The target was a YCII-related domain-containing protein from Leptospira: MMKKYLFLSVGFEKPTQEIMQAWGKWFSSIKDRLADSGGHFAIGREVTRKGTIQLPLDLNSITGYIIVNAENMDQAEEIARNCPIITSLKIFEIMSAKG

The starting binder was a nanobody, numbered sequentially along its chain: QVQLVESGGGLVQAGGSLRLSCAASGIKLEFLHTAWYRQDPGKQRALVARIDMAGITEYDDSVKGRFTISRDNAKNTVHLQMNSLKPEDTAVYYCNAGLPLSASEYWGQGTQVTVSS

The two are predicted to dock like this:
């Protein structure tokens, strides 16, 4: 019944101390749903047939990830809406061989 | 303001032990992923040990069984217990903390560890 959802953060916003406190509360509230407690990204590269591109860490960049267990996309989206970081999150269902 | 302040570095003979501490202010480390990195002259910082918000740890292969990362939520500190030190452990050690869904991270100023033969 539970599916895995990849949350990718896009962009960067310097959080205030109030946002950091709200972040801790939110993350604690979803702790039991975490399949992967994630991380922020540092150095990125994109490998193409024409060569390798250095990825910037800016407002258009993928800046971090977590993986969340949820029953469906609507539930995953509700979890994401409560996240106090207000830039954006891209949410993808991770396909399972068992479904 | 978030600040990370390392302490506990110094000179120690091979086989000895040191305990590094990182005290945080302006945020609770229990809400962050925290780590210790090392930097050798002319090289990029390399991960030594990491502890996530749930308390799950990860270690570089070269320090497994010798180093232990831990977090004290009451004191808002993270520690690196360094046992069976070797000369190749000589480096500047940095405390790092960051949010998993943000590019926001914080670094301490570093503490020198020197292991003599």

All structures and binding outcomes here were predicted computationally, and none was measured.

The first candidate carried L32D, at a CDR1 leucine that only grazed target M20. It was computed to be unfavorable, and the binder could not be placed with confidence. So marginal a contact did not explain the loss.

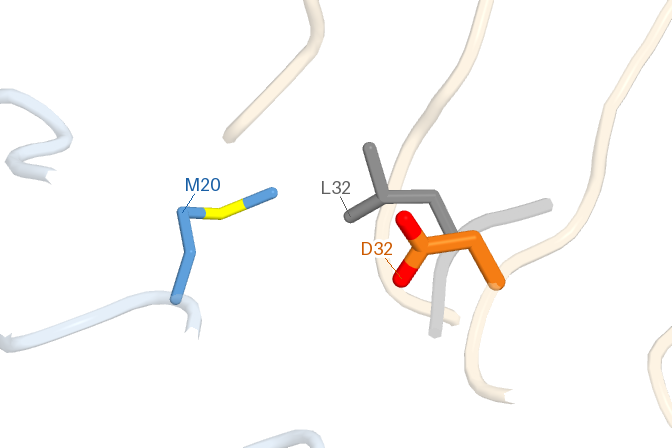
L32D beside target M20, with the old side chain gray, the new one orange and target residues blue. Dashes in these pictures mark polar contacts in a single prediction; the text follows the consensus of the predictions, so the two can differ.

I27V+Y106N changed a CDR1 and a CDR3 residue that both rested against target M20. The pair was computed to be unfavorable, with no reliable binding geometry. Shorter side chains may have covered the methionine less well, but their effects could not be separated.

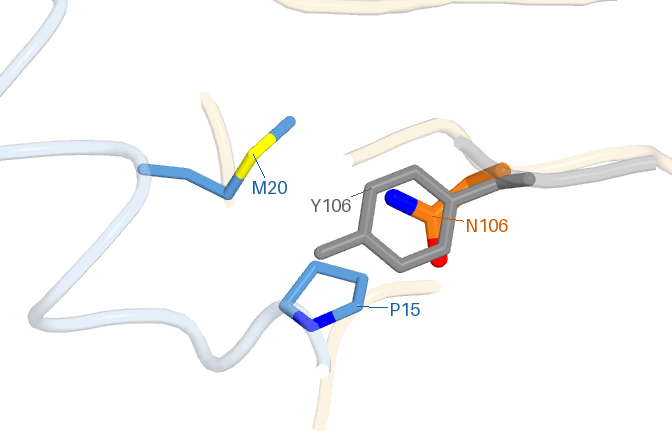
Y106N with target P15 and M20.

In L32M+L99Y, one leucine had brushed target M20, while the other, in CDR3, had lain against target M20 and W23 and made a backbone hydrogen bond to H40. Computed to be favorable, this candidate became the current lead. Binder M32 remained peripheral, but Y99 spanned target M20, W23, G24 and F27 and hydrogen-bonded to the backbone of M20 and G24. A broad ring with a polar tip plausibly suited this helix, although neither substitution was tested alone.

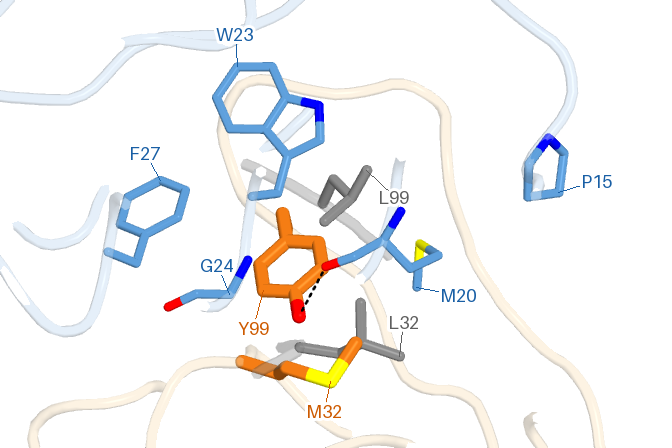
L32M+L99Y with target M20, W23, G24 and F27.

L101M altered a CDR3 leucine lodged among target S9, W23, W26, F27, G64, Y65 and I66. The change was computed to be neutral and was not kept. Methionine reached target F7 and L89 but left F27, apparently an even trade within a largely hydrophobic pocket.

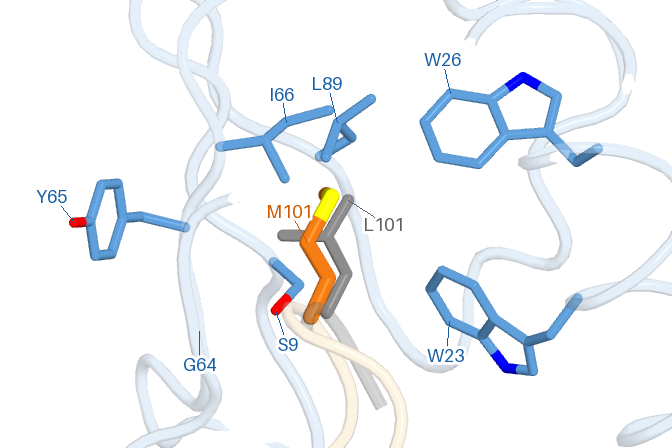
L101M with target S9, W23, W26, I66 and L89.

L101M+S104V combined that pocket substitution with one at a serine touching target P15 and M20. Against the current lead, it was computed to be unfavorable. Methionine still occupied the pocket, while valine kept only target P15. Since L101M alone had been neutral, the branched, nonpolar valine was the likelier cause.

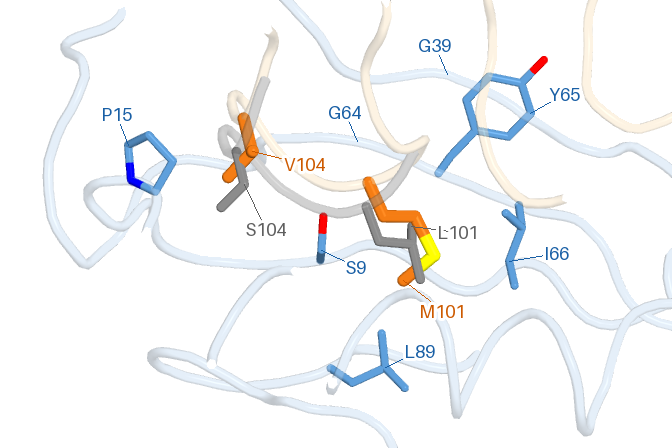
L101M+S104V with target S9, P15, G39 and I66.

Y99W+A103P replaced the tyrosine on the target helix and an alanine that touched target F12 and hydrogen-bonded through its backbone to H40. The result was computed to be unfavorable. Tryptophan covered the same helix residues without the hydrogen bonds, and proline, which has no backbone NH, reached target I86 but lost the H40 bond. Either polar loss could have outweighed the added bulk.

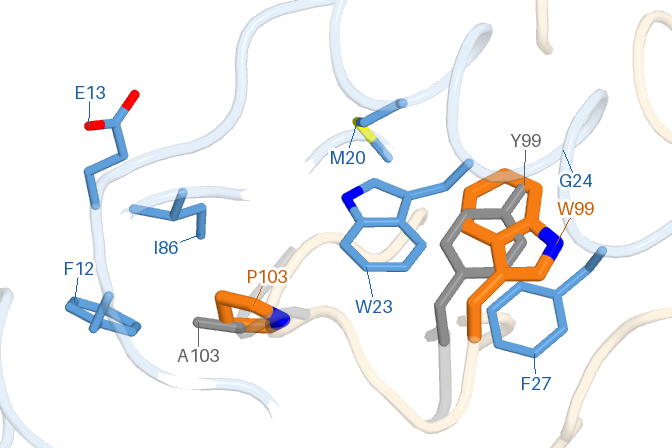
Y99W+A103P with target F12, M20, W23, F27 and I86.

Next came D52N+Y106D, where the CDR2 aspartate had hydrogen-bonded to target S37 and the tyrosine had leaned on target M20. This combination was computed to be unfavorable. Binder N52 preserved its bond, whereas D106 exchanged the methionine contact for a salt bridge to target K14. An exposed ion pair competes with water and may not have repaid the lost packing.

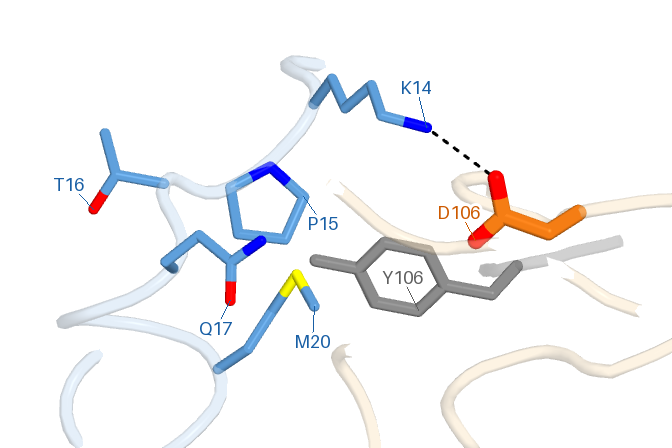
Y106D with target K14, Q17 and M20.

P100L changed a CDR3 proline that nestled against target F27, G38, G39 and I66 and shared a backbone hydrogen bond with H40. It was computed to be strongly unfavorable, and no dependable complex emerged. Leucine was probably too large so close to the target backbone, and it also removed proline's restraint on the loop.

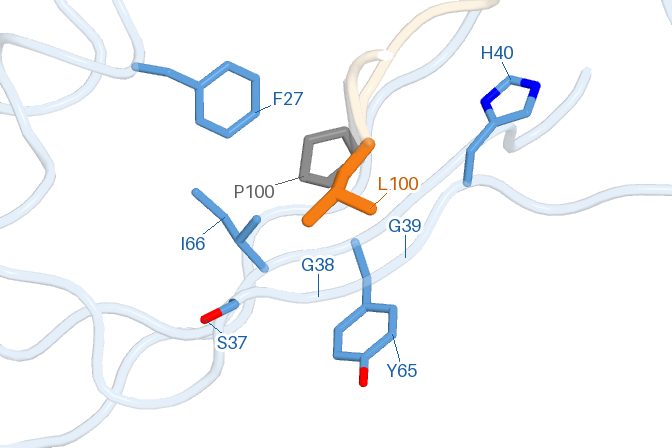
P100L with target F27, G38, G39, H40 and I66.

With L101I, the leucine in the pocket lined by target W23, W26 and I66 became its isomer. The swap was computed to be unfavorable. Isoleucine gained target F7 but lost W26, which both leucine and methionine reached. Branching nearer the backbone seemed to fit this pocket less well.

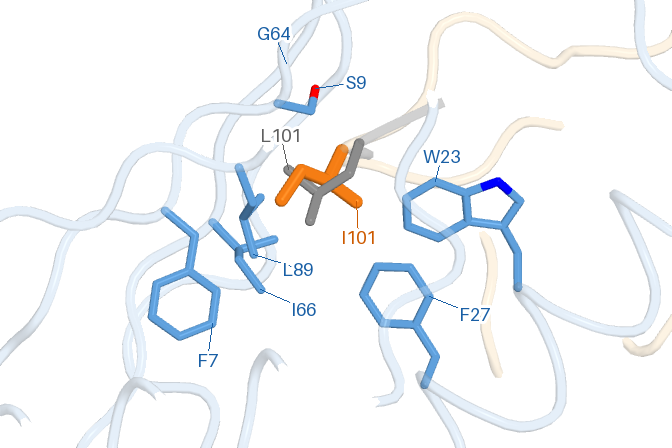
L101I with target F7, S9, W23, F27 and I66.

Y99N+P100A removed both the tyrosine along the target helix and the proline against target G38 and G39. Together they were computed to be strongly unfavorable, leaving the binder's placement uncertain. Shrinking two adjacent anchors likely cost both buried surface and loop rigidity.

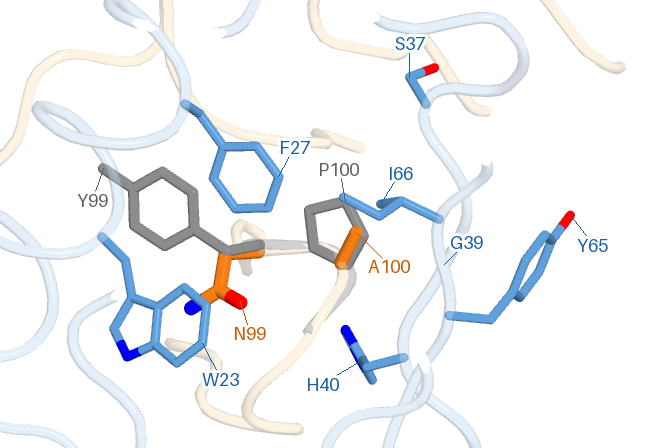
Y99N+P100A with target W23, F27, G39 and H40.

A54G trimmed a CDR2 alanine that scarcely reached target S37. Its effect was computed to be neutral, so the current lead stood. Glycine was just as marginal, suggesting that the methyl group had contributed little.

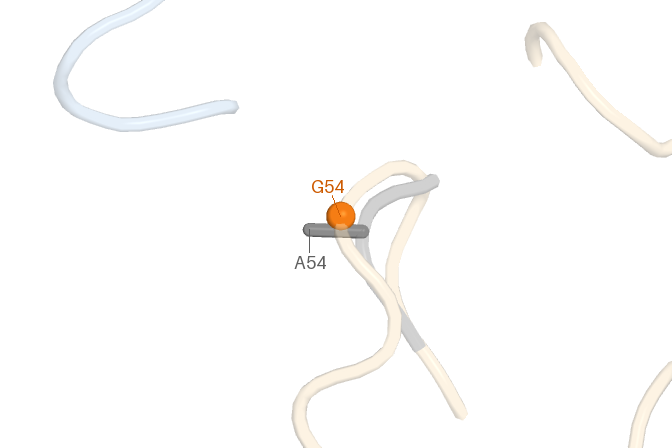
A54G, with no target residue near enough to be drawn.

F31N+L101M joined the pocket substitution to one at a CDR1 phenylalanine lying against target S28 and K31. The pair was computed to be favorable, and both entered the current lead. Asparagine stayed against target S28 and hydrogen-bonded to K31, while methionine again reached target F7 and L89 and added a backbone bond to G39. Given that L101M alone had been neutral, the gain probably came from matching a polar side chain to a polar patch, perhaps with methionine's help.

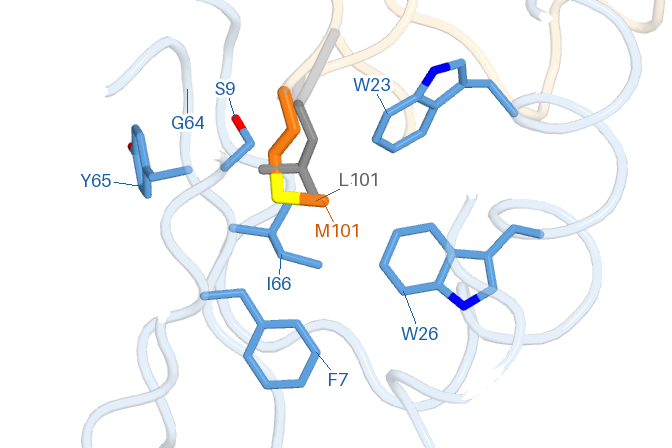
L101M with target F7, S9, W23, W26 and I66.

N31D+S102G changed that asparagine, bonded to target K31, and a serine that touched and hydrogen-bonded to target W23. This candidate was computed to be unfavorable. Aspartate formed a salt bridge with target K31, but glycine gave up W23 for a backbone bond to H40, and binder M101 lost its backbone bonds. A looser CDR3 may have been responsible, though a cost from the aspartate could not be excluded.

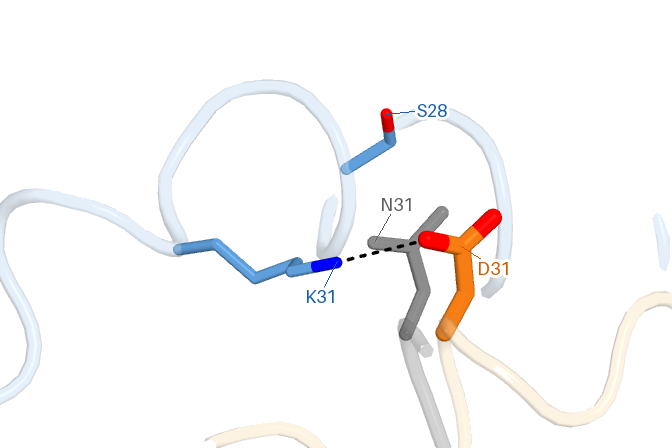
N31D with target S28 and K31.

Y106L exchanged the tyrosine resting on target M20. The substitution was computed to be favorable and was carried forward. Leucine kept that contact, binder V2 met target Q17, and binder Y99 and P100 regained bonds to the target backbone. Unlike the asparagine and aspartate tried here in pairs, leucine was hydrophobic, and its compactness may have let its neighbors settle.

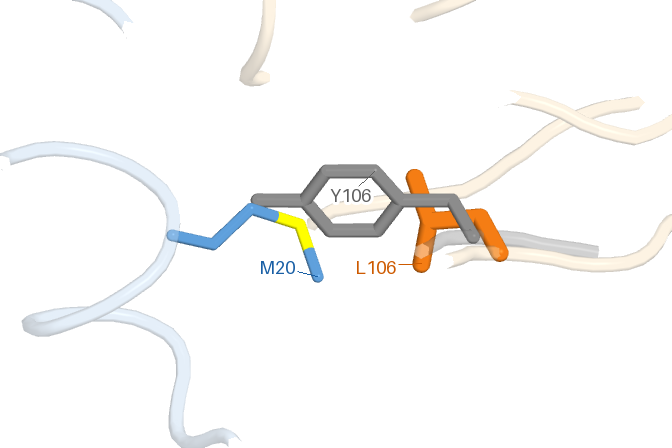
Y106L with target M20.

P100S put serine in place of the proline against target F27, S37, G38, G39 and I66. It was computed to be unfavorable. Serine added hydrogen bonds to the backbone of target S37 and Y65 but lost F27 and I66. Proline's nonpolar fit and rigidity appeared to matter more than extra polar bonds.

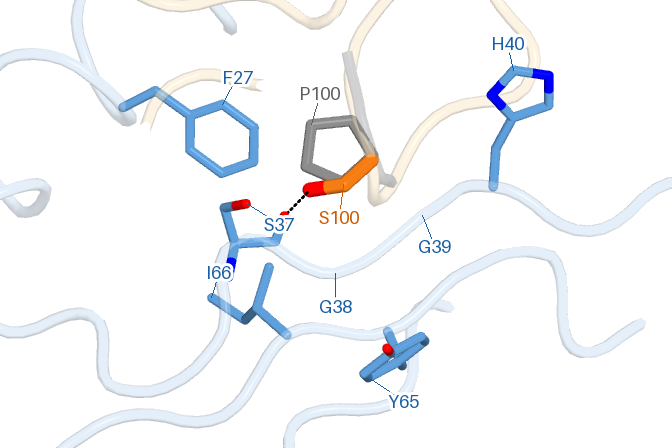
P100S with target F27, S37, Y65 and I66.

A54L enlarged an alanine that had no lasting target contact in the current lead. Computed to be favorable, it was adopted. Leucine reached target L34 and S37, and new hydrogen bonds linked binder E30 to target K31 and binder H33 to target S37. The longer side chain probably bridged a gap that alanine and glycine had left open.

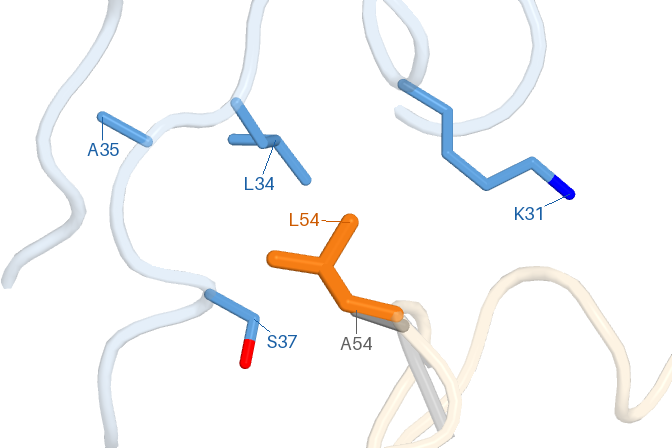
A54L with target K31, L34, A35 and S37.

Y99L+P100T replaced the tyrosine bonded to target M20 and G24 and the proline touching target F27 and I66. The combination was computed to be unfavorable. Leucine stayed on the helix without tyrosine's hydrogen bonds, and threonine, like serine, bonded to the backbone of target S37 but lost F27 and I66. Either loss could have contributed.

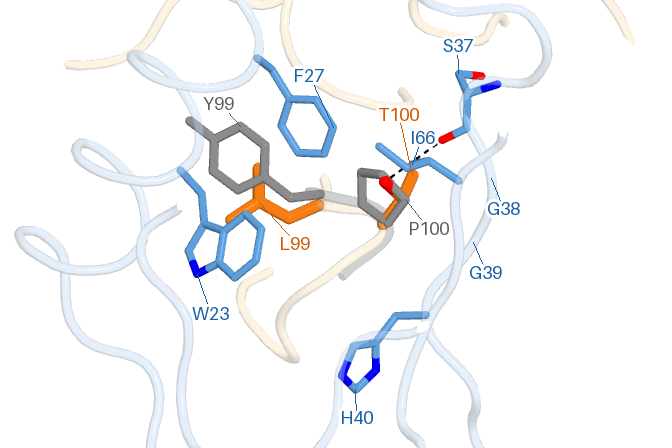
Y99L+P100T with target W23, F27, S37 and I66.

The best design overall carried F31N+L32M+A54L+L99Y+L101M+Y106L and was computed to be far more favorable than the start, with a confidently predicted interface: QVQLVESGGGLVQAGGSLRLSCAASGIKLENMHTAWYRQDPGKQRALVARIDMLGITEYDDSVKGRFTISRDNAKNTVHLQMNSLKPEDTAVYYCNAGYPMSASELWGQGTQVTVSS

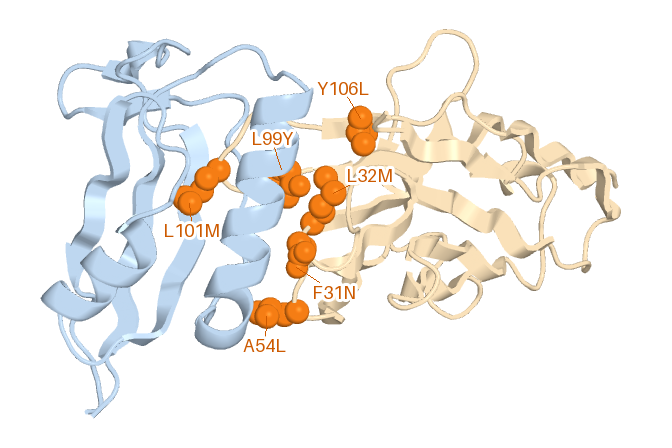
The final complex, with the target pale blue, the binder pale orange and side chains that differ from the start as orange spheres.

The predictions favored an interface carried by CDR3: tyrosine at 99 to cover and hydrogen-bond to the target helix, proline at 100 against target F27, G38, G39 and I66, and methionine or leucine at 101 in the pocket lined by target W23 and W26. Around this core, they favored leucine at 106 on target M20, leucine at 54 reaching target L34, and probably asparagine at 31 beside target K31. Binder S102, A103 and S104 seemed best retained, though each was changed only in a pair. The predictions argued most strongly against replacing binder P100, and also against isoleucine at 101, aspartate at 32, and trading hydrophobic packing for extra hydrogen bonds or salt bridges.